# Fitting a minibinder to an IrrE N-terminal-like domain

The surface this binder covers is mostly helical: a stretch of isoleucines and leucines, with charged side chains at one end, a tyrosine and a loop at the other, and a short strand alongside. It belongs to an IrrE N-terminal-like domain-containing protein. Every structure and outcome here is a model's prediction, and none comes from an experiment.

The target, possibly one domain of the full protein: MIDKVKIGWKEYKISKEEKSSILVVDGAECYGQISYDKQMIYLRKANSEEQDKATLIHEILHGISEMYNLGLSEDIVTRLGDDFRE

The starting minibinder, 92 residues long: DEAIEEIEAIEELMLELIKELSKDALRKLRKAIRAMLPELQPKQKKAPEAAAAAGSSSSSQAAEEQQRLRNFLIRIIERLIAVMQRRIRELA

The predicted pose of the binder on its target:
């Protein structure tokens, strides 16, 4: 599993978190979260490898949008998404 | 140019990750990134052709470059979705 990704000139470190508190937004746990200010992508340690890869792709797209100000909403809020939970 | 090359490298990474996803993970990811498209593609701008005749101002270079990068990201997302749809069918 990769541990960093470069988005523009910013390098994001990928960290797997055992404590879900950093992954809880508005009382809901998410599979991952991107922090633009800290240049971190956080993933749940309990995620399967497949879930990690899918979540990483999702967070990378948000990172690109933020890097170049392309218009995606700041979707760091957990999707209590029907299909993104497992 | 430099931004586009960097985004292309990231696209290659994302395409490799997609090859390793299960059918269920592909469906979930496809749904999530399809929701990004409306945020990037406001409705067809009828550039107000009637209003443009009333006097358009010069476009900003920075705004044009940002729009070019936005269009490029849209193309990447559409390509990822198409690849994921094809793989979902292959994993039947």
């Amino acid at each position: 599993m990769i541990d960093k990704v470069k988005i523009g000139w910013k390098e994001y470190k990928i960290s797997k978190e055992e404590k879900s508190s950093i992954l809880v937004v508005d009382g809901a746990e998410c599979y991952g979260q991107i922090s633009y200010d800290k240049q971190m992508i956080y993933l749940r340690k309990a995620n399967s490898e497949e879930q990690d890869k899918a979540t990483l792709i999702h967070e990378i797209l948000h990172g690109i949008s933020e890097m170049y100000n392309l218009g995606l909403s700041e979707d760091i809020v957990t999707r209590l998404g029907d299909d993104f939970r497992e | 140019d430099e931004a586009i090359e960097e985004i292309e490298a990231i696209e290659e990474l994302m395409l490799e990750l997609i090859k390793e996803l299960s059918k269920d993970a592909l469906r979930k990811l496809r749904k999530a990134i399809r929701a990004m498209l409306p945020e990037l593609q406001p409705k067809q701008k009828k550039a107000p052709e009637a209003a443009a005749a009333a006097g358009s101002s010069s476009s900003s270079q920075a705004a044009e470059e940002q729009q070019r990068l936005r269009n490029f990201l849209i193309r990447i997302i559409e390509r990822l979705i198409a690849v994921m749809q094809r793989r979902i069918r292959e994993l039947a």

Each mutant is made from the best design so far, called the reference, and judged against it. Target residues are always called so, and all others belong to the binder.

## The target's central helix and its ends

Is Leu17→Tyr + Ile77→Arg expected to enhance affinity or reduce it? It is expected to reduce it greatly. In the reference, Leu17 of the first helix rests against target Lys53 and Ile57, while Ile77 of the third grazes target Leu61. The mutant cannot be placed reliably. A bulky ring or a charge near this greasy surface could be responsible.

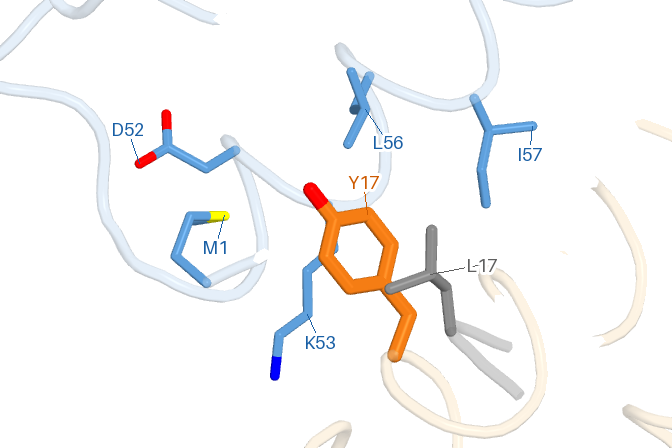
Leu17→Tyr near target Lys53, Leu56 and Ile57, with the old side chain gray, the new one orange and target residues blue. Dashes in these pictures mark polar contacts in a single prediction; the text counts only contacts that most of the models share.

Hypothetically, would Ile7→Met + Leu13→Ile + Leu21→Met + Asp24→Asn make binding worse or better? Neither, by prediction. Met7 keeps the contacts with target Ile64 and Tyr68. Met21 keeps target Lys53 and Ala54, while Ala25 takes over contact with target Glu50. Ile13 loosens from target Ile2, and position 24 stays out of steady contact. These conservative swaps seem to preserve the overall fit.

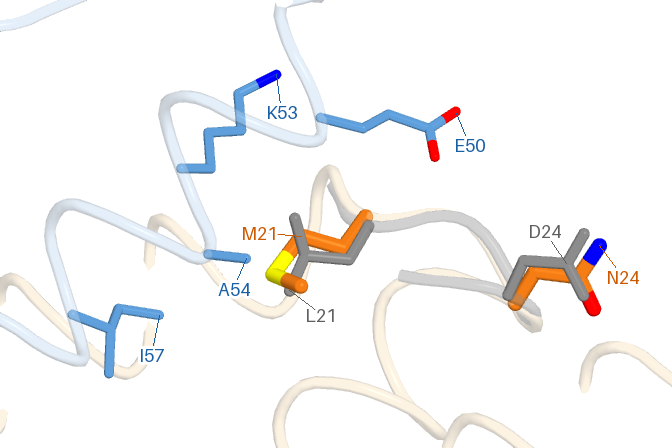
Leu21→Met + Asp24→Asn, with target Glu50, Lys53 and Ala54.

How would you rate Glu20→Leu + Leu40→Gln: helps, hurts, or neutral? It is predicted to hurt. Leu20 still touches target Lys53 but cannot form glutamate's salt bridge. In the second helix, polar Gln40 gives up leucine's hold on target Leu70 and Leu72, and neighboring Glu39 loses a hydrogen bond to the backbone of target Ser73. Either change could carry the cost.

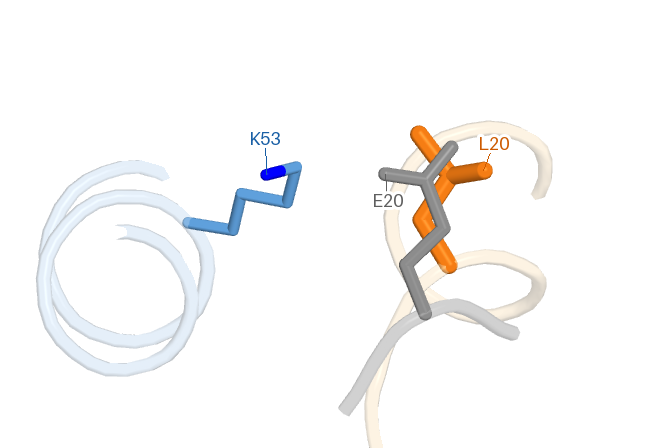
Glu20→Leu beside target Lys53.

Should we expect Ala3→Val + Glu6→Ser + Leu73→Thr + Leu80→Phe to raise affinity or lower it? The predicted affinity falls steeply. In the reference, Ala3 and Glu6 meet target Tyr68, Leu73 covers target Ile64 and Leu70, and Leu80 touches target Leu61. Disturbing two helices together may be too much, but no dependable complex emerges to show how.

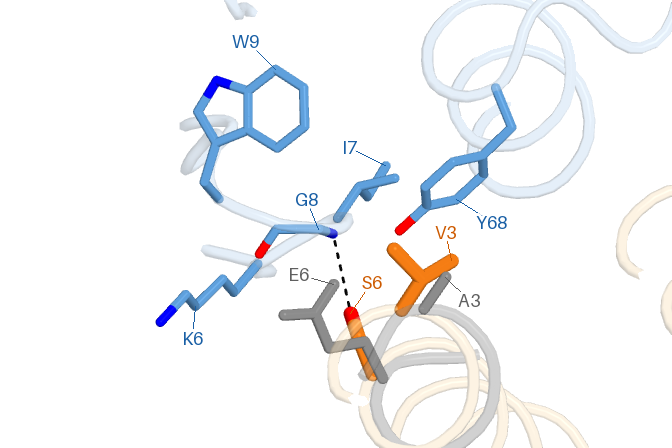
Glu6→Ser + Ala3→Val, with target Gly8, Trp9 and Tyr68.

Would Ile18→Phe + Ile77→Phe make a worse binder or a better one? Far worse, in the model. The isoleucines only brush target Ile57 and Leu61, respectively, and with the rings installed the binding arrangement becomes uncertain. Light contact need not mean spare room: phenylalanine may crowd the interface or the binder's own helices.

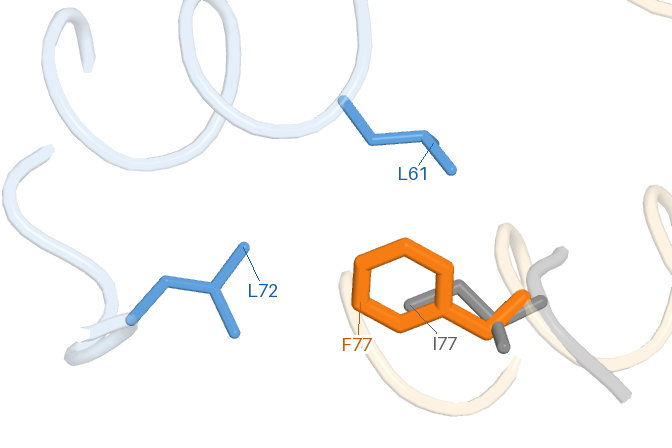
Ile77→Phe laid onto the reference's pose, with target Leu61 and Leu72.

Does Ala3→Arg + Met14→Asp + Leu21→Tyr + Leu29→Phe help, hurt, or do neither? It is predicted to hurt badly. Met14 normally lies across target Ile57, Ile60 and Leu61, with Leu29 against target Ala54 and Ile57. Burying aspartate's charge there is a plausible problem, though four changes and no trustworthy structure leave the blame open.

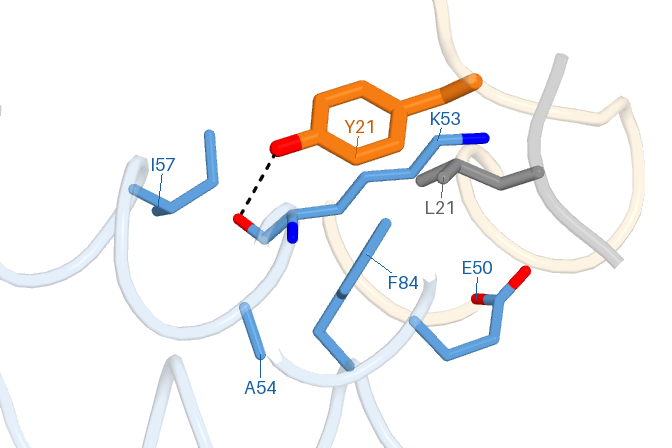
Leu21→Tyr, with target Glu50, Lys53, Ala54 and Ile57.

Is Ala3→Pro + Ala25→Thr expected to enhance affinity or reduce it? It is expected to enhance it, and both changes enter the reference. Pro3 touches target Tyr68 as alanine does, from a helix's first turn, where proline is often tolerated. Ala25 has no steady partner, whereas the hydroxyl-bearing Thr25 hydrogen-bonds to target Glu50. That bond is an attractive explanation, but neither change is tested alone.

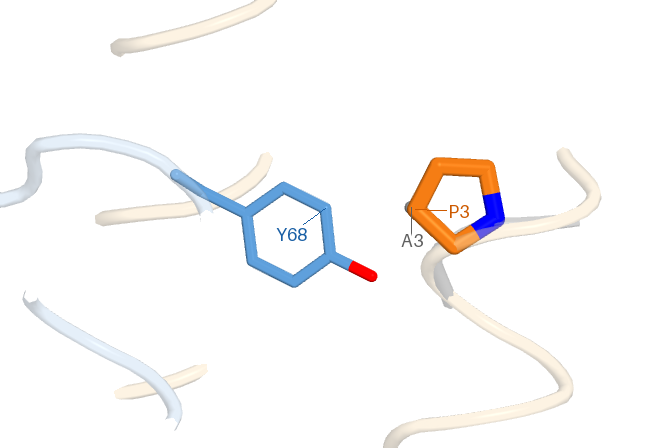
Ala3→Pro beside target Tyr68.

## The hydrophobic patch and its rim

Hypothetically, would Pro3→Arg + Ala32→Arg + Leu40→Ile + Leu73→Ala worsen binding or improve it? Predicted binding worsens. Arg3 lets go of target Tyr68, and Arg32, like alanine, only skims target His58. Ile40 loses target Leu70 and Leu72, while little Ala73 scarcely reaches target Ile64. Nonpolar contact thins in several places, which probably accounts for the decline.

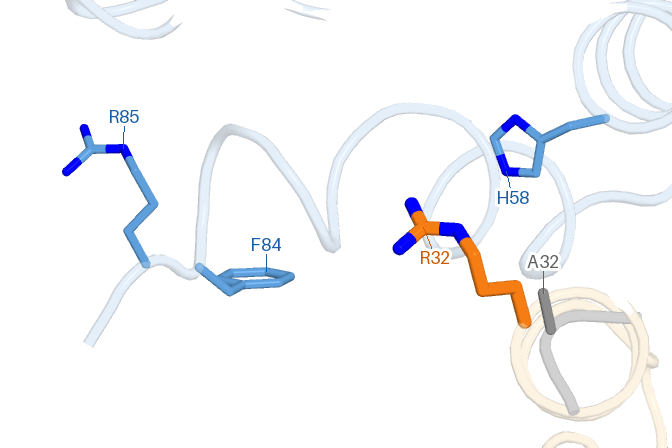
Ala32→Arg, with target His58, Phe84 and Arg85.

How does Ile10→Glu + Leu21→Arg + Leu69→Met + Arg70→Val rate: helpful, harmful, or neutral? Very harmful, by prediction. In the reference, Ile10 sits against target Ile7 and Ile64, and Arg70 hydrogen-bonds to the backbone of target Leu70. The mutant has no reliable placement, so a buried charge at 10 and a lost bond at 70 are only suspects.

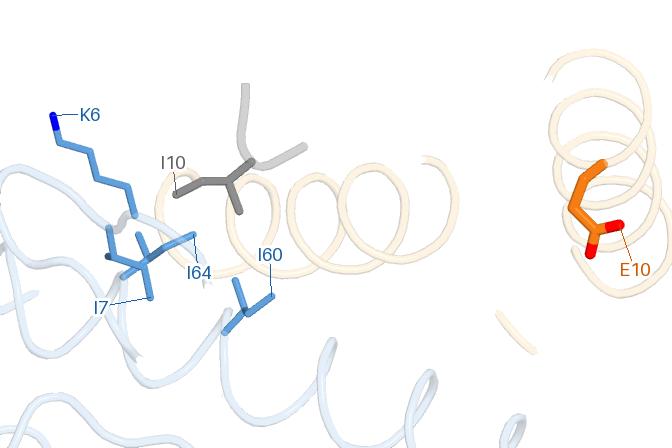
Ile10→Glu laid onto the reference's pose, with target Lys6, Ile7, Ile60 and Ile64.

Should Ile7→Met + Leu21→Met strengthen affinity or weaken it? It is expected to do neither. Met7 again preserves contact with target Ile64 and Tyr68. In the loop after the first helix, Met21 trades target Glu50 for target Lys53 and Ala54. A flexible, nonpolar side chain of similar size appears acceptable at both sites, but the reference stays as it is.

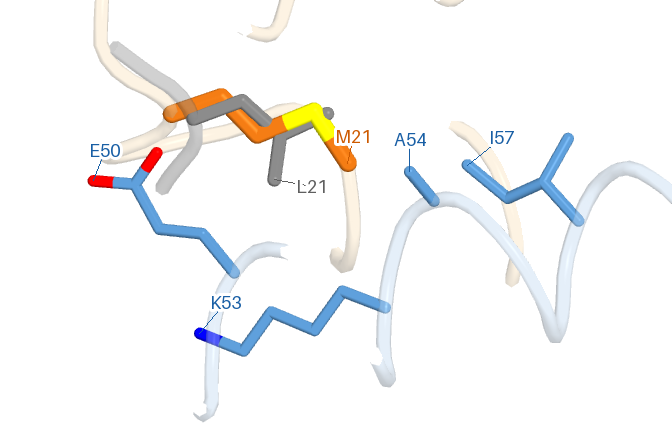
Leu21→Met, with target Glu50, Lys53 and Ala54.

Would Met14→Ile + Glu20→Asp + Leu21→Ala + Leu69→Arg leave binding worse or better? Much worse, as modelled. Ile14 retains target Ile57 but misses target Ile60 and Leu61. The shorter Asp20 loses the salt bridge to target Lys53, Ala21 hardly meets target Glu50, and Arg69 keeps target Tyr68 without target Leu70. Positions 14 and 20 suggest that similar chemistry cannot replace reach.

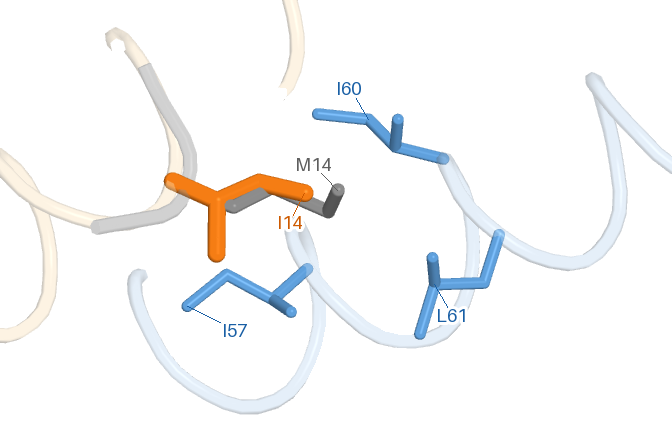
Met14→Ile, with target Ile57, Ile60 and Leu61.

What is your rating of Ala9→Lys + Leu37→Ala: helps, hurts, or neutral? The prediction is neutral, and neither change is kept. Neither position steadily contacts the target before or after, which probably explains the tolerance. Ile77 slips away from target Leu61 at no evident cost.

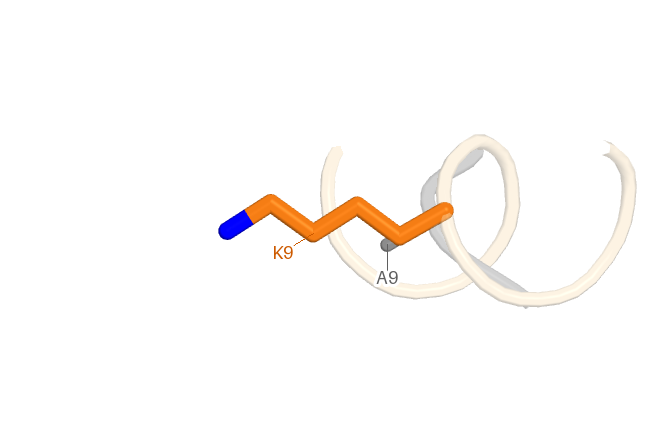
Ala9→Lys, with no target residue close enough to draw.

## The flanking loops and strand

Is Glu6→Phe + Leu21→Asn + Glu39→Gln + Ile77→Val expected to enhance affinity or reduce it? It is expected to reduce it sharply. In the reference, Glu39 touches target Leu72 and hydrogen-bonds to both backbone and side chain of target Ser73. Neutral glutamine may hold that site less well. Yet contacts with target Gly8, Glu50 and Leu61 are also at stake, and the mutant's structure is too uncertain to separate these effects.

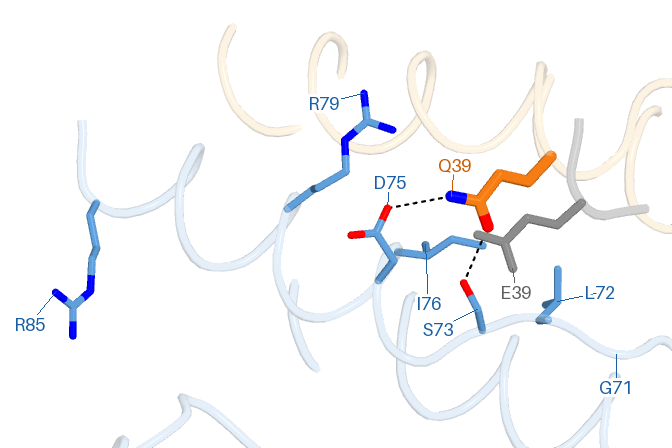
Glu39→Gln, with target Leu72, Ser73 and Ile76.

Hypothetically, would Met14→Phe + Lys28→Leu + Leu29→Lys + Gln66→Ala make binding worse or better? Far worse, by prediction. Met14 and Leu29 both cover target Ile57 in the reference, Lys28 meets target Asp83, and Gln66 bonds to the backbone of target Asn69. No convincing complex results. A rigid ring at 14 or a charge at 29 may suit the nonpolar center poorly.

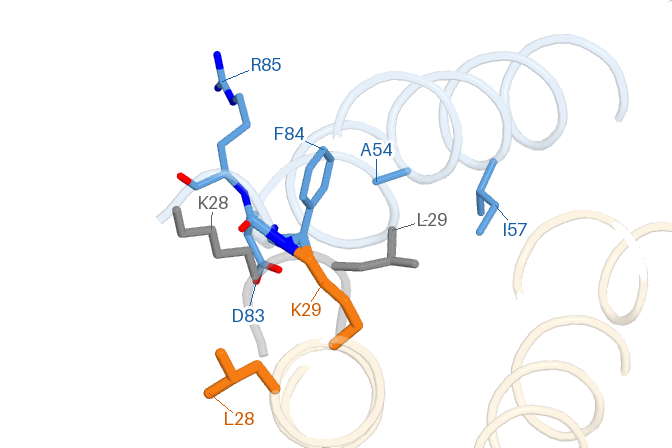
Leu29→Lys + Lys28→Leu, with target Ala54, Ile57 and Asp83.

Does Glu6→Tyr + Ile7→Met + Ile10→Asn + Ala32→Val help, hurt, or do neither? It is predicted to help, and all four changes join the reference. Tyr6 keeps target Gly8 and adds target Trp9. Asn10 gives up target Ile7 but hydrogen-bonds to the strand backbone at target Lys6 while touching target Ile60 and Ile64. Val32 settles against target His58, which alanine only brushes, and target Leu80.

Met7 keeps the same partners as isoleucine and appears in two neutral mutants, so the other three changes are likelier contributors, though none is isolated.

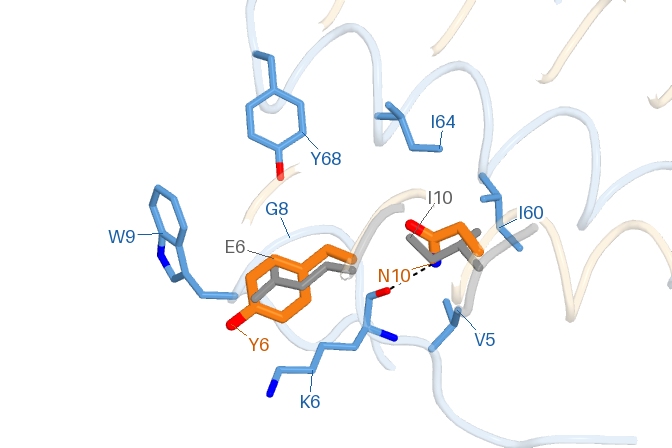
Ile10→Asn + Glu6→Tyr, with target Lys6, Gly8, Trp9, Ile60 and Ile64.

## Along the target helix, from Glu50 to Tyr68

Should we expect Met14→Phe + Leu21→Arg + Arg70→Gln + Leu80→Gln to raise affinity or lower it? Expect a large drop. In the reference, Met14 and the binder's Leu80 share target Leu61, Leu21 meets target Glu50 and Lys53, and Arg70 holds target Leu70. The mutant's position is unresolved. Phe14 and Arg21 each recur from earlier steep losses, which casts suspicion on both without proving either responsible.

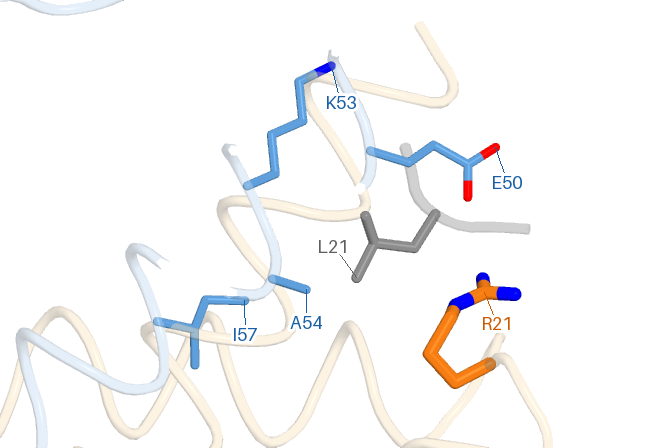
Leu21→Arg laid onto the reference's pose, with target Glu50, Lys53 and Ala54.

Would Met7→Leu + Leu40→Tyr + Leu69→Glu + Leu80→Phe make a worse binder or a better one? A much worse one, as computed. Leu7 keeps its partners, and Tyr40 retains target Leu70 and Leu72 while adding a hydrogen bond to target Ser65. But Glu69 abandons target Tyr68 and Leu70, Phe80 only grazes target Leu61, and Gln66 and Arg70 lose their bonds to the target loop's backbone. These losses apparently outweigh the new bond.

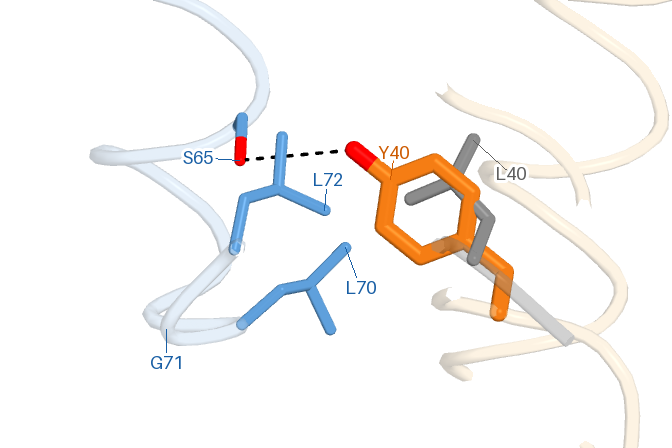
Leu40→Tyr, with target Ser65, Leu70 and Leu72.

How would you rate Pro3→Leu + Leu21→Thr: helps, hurts, or neutral? It hurts predicted binding. Leu3 still touches target Tyr68, but Thr21 makes only faint contact with target Glu50 and Lys53, where leucine rests steadily. The shorter reach is a reasonable explanation, although losing proline may also matter.

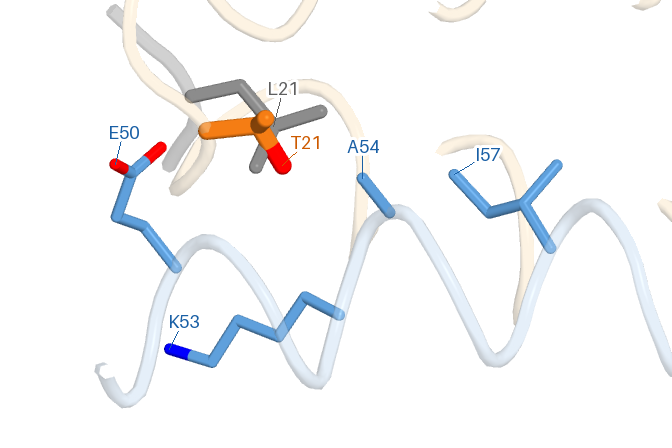
Leu21→Thr, with target Glu50, Lys53 and Ala54.

## The whole interface

The best design carries Ala3→Pro + Glu6→Tyr + Ile7→Met + Ile10→Asn + Ala25→Thr + Ala32→Val. It is predicted to bind far better than the start, with a confidently modelled interface.

Its sequence: DEPIEYMEANEELMLELIKELSKDTLRKLRKVIRAMLPELQPKQKKAPEAAAAAGSSSSSQAAEEQQRLRNFLIRIIERLIAVMQRRIRELA

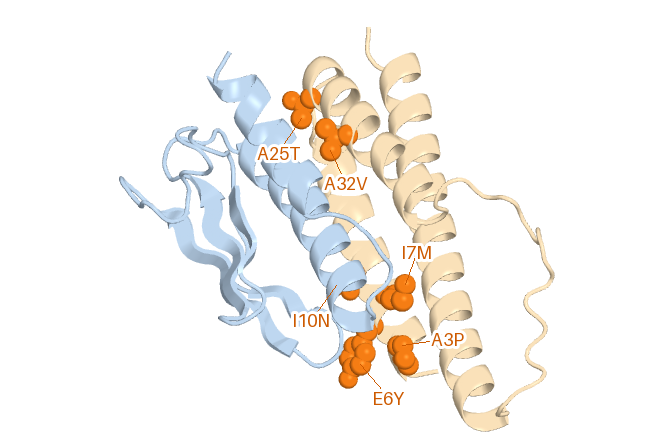
The final complex, with the target pale blue, the binder pale orange and side chains that differ from the start as orange spheres.

So what does this target want? The predictions favor a nonpolar center with well-fitted side chains: long, flexible Met14 across target Ile57, Ile60 and Leu61, supported by Leu17, Leu29, Ile33, Met36 and Leu80. They also favor leucines at 40, 69 and 73 around target Leu70. Position 7 accepts isoleucine or methionine, and position 21 leucine or methionine.

Around that center, they favor polar groups with definite partners: Asn10 with the backbone of target Lys6, Glu20 with target Lys53, Thr25 with target Glu50, Glu39 with target Ser73, and Gln66 and Arg70 with the target loop's backbone. Pro3, Tyr6 and Val32 cover the edges, at target Tyr68, Trp9 and His58 respectively.

Because every mutant combines changes, the warnings are inferences. The predictions favor keeping new charges off the nonpolar patch, avoiding bulky rings at 14, 17, 18, 77 and 80, and not shortening the side chains at 20, 21 and 73.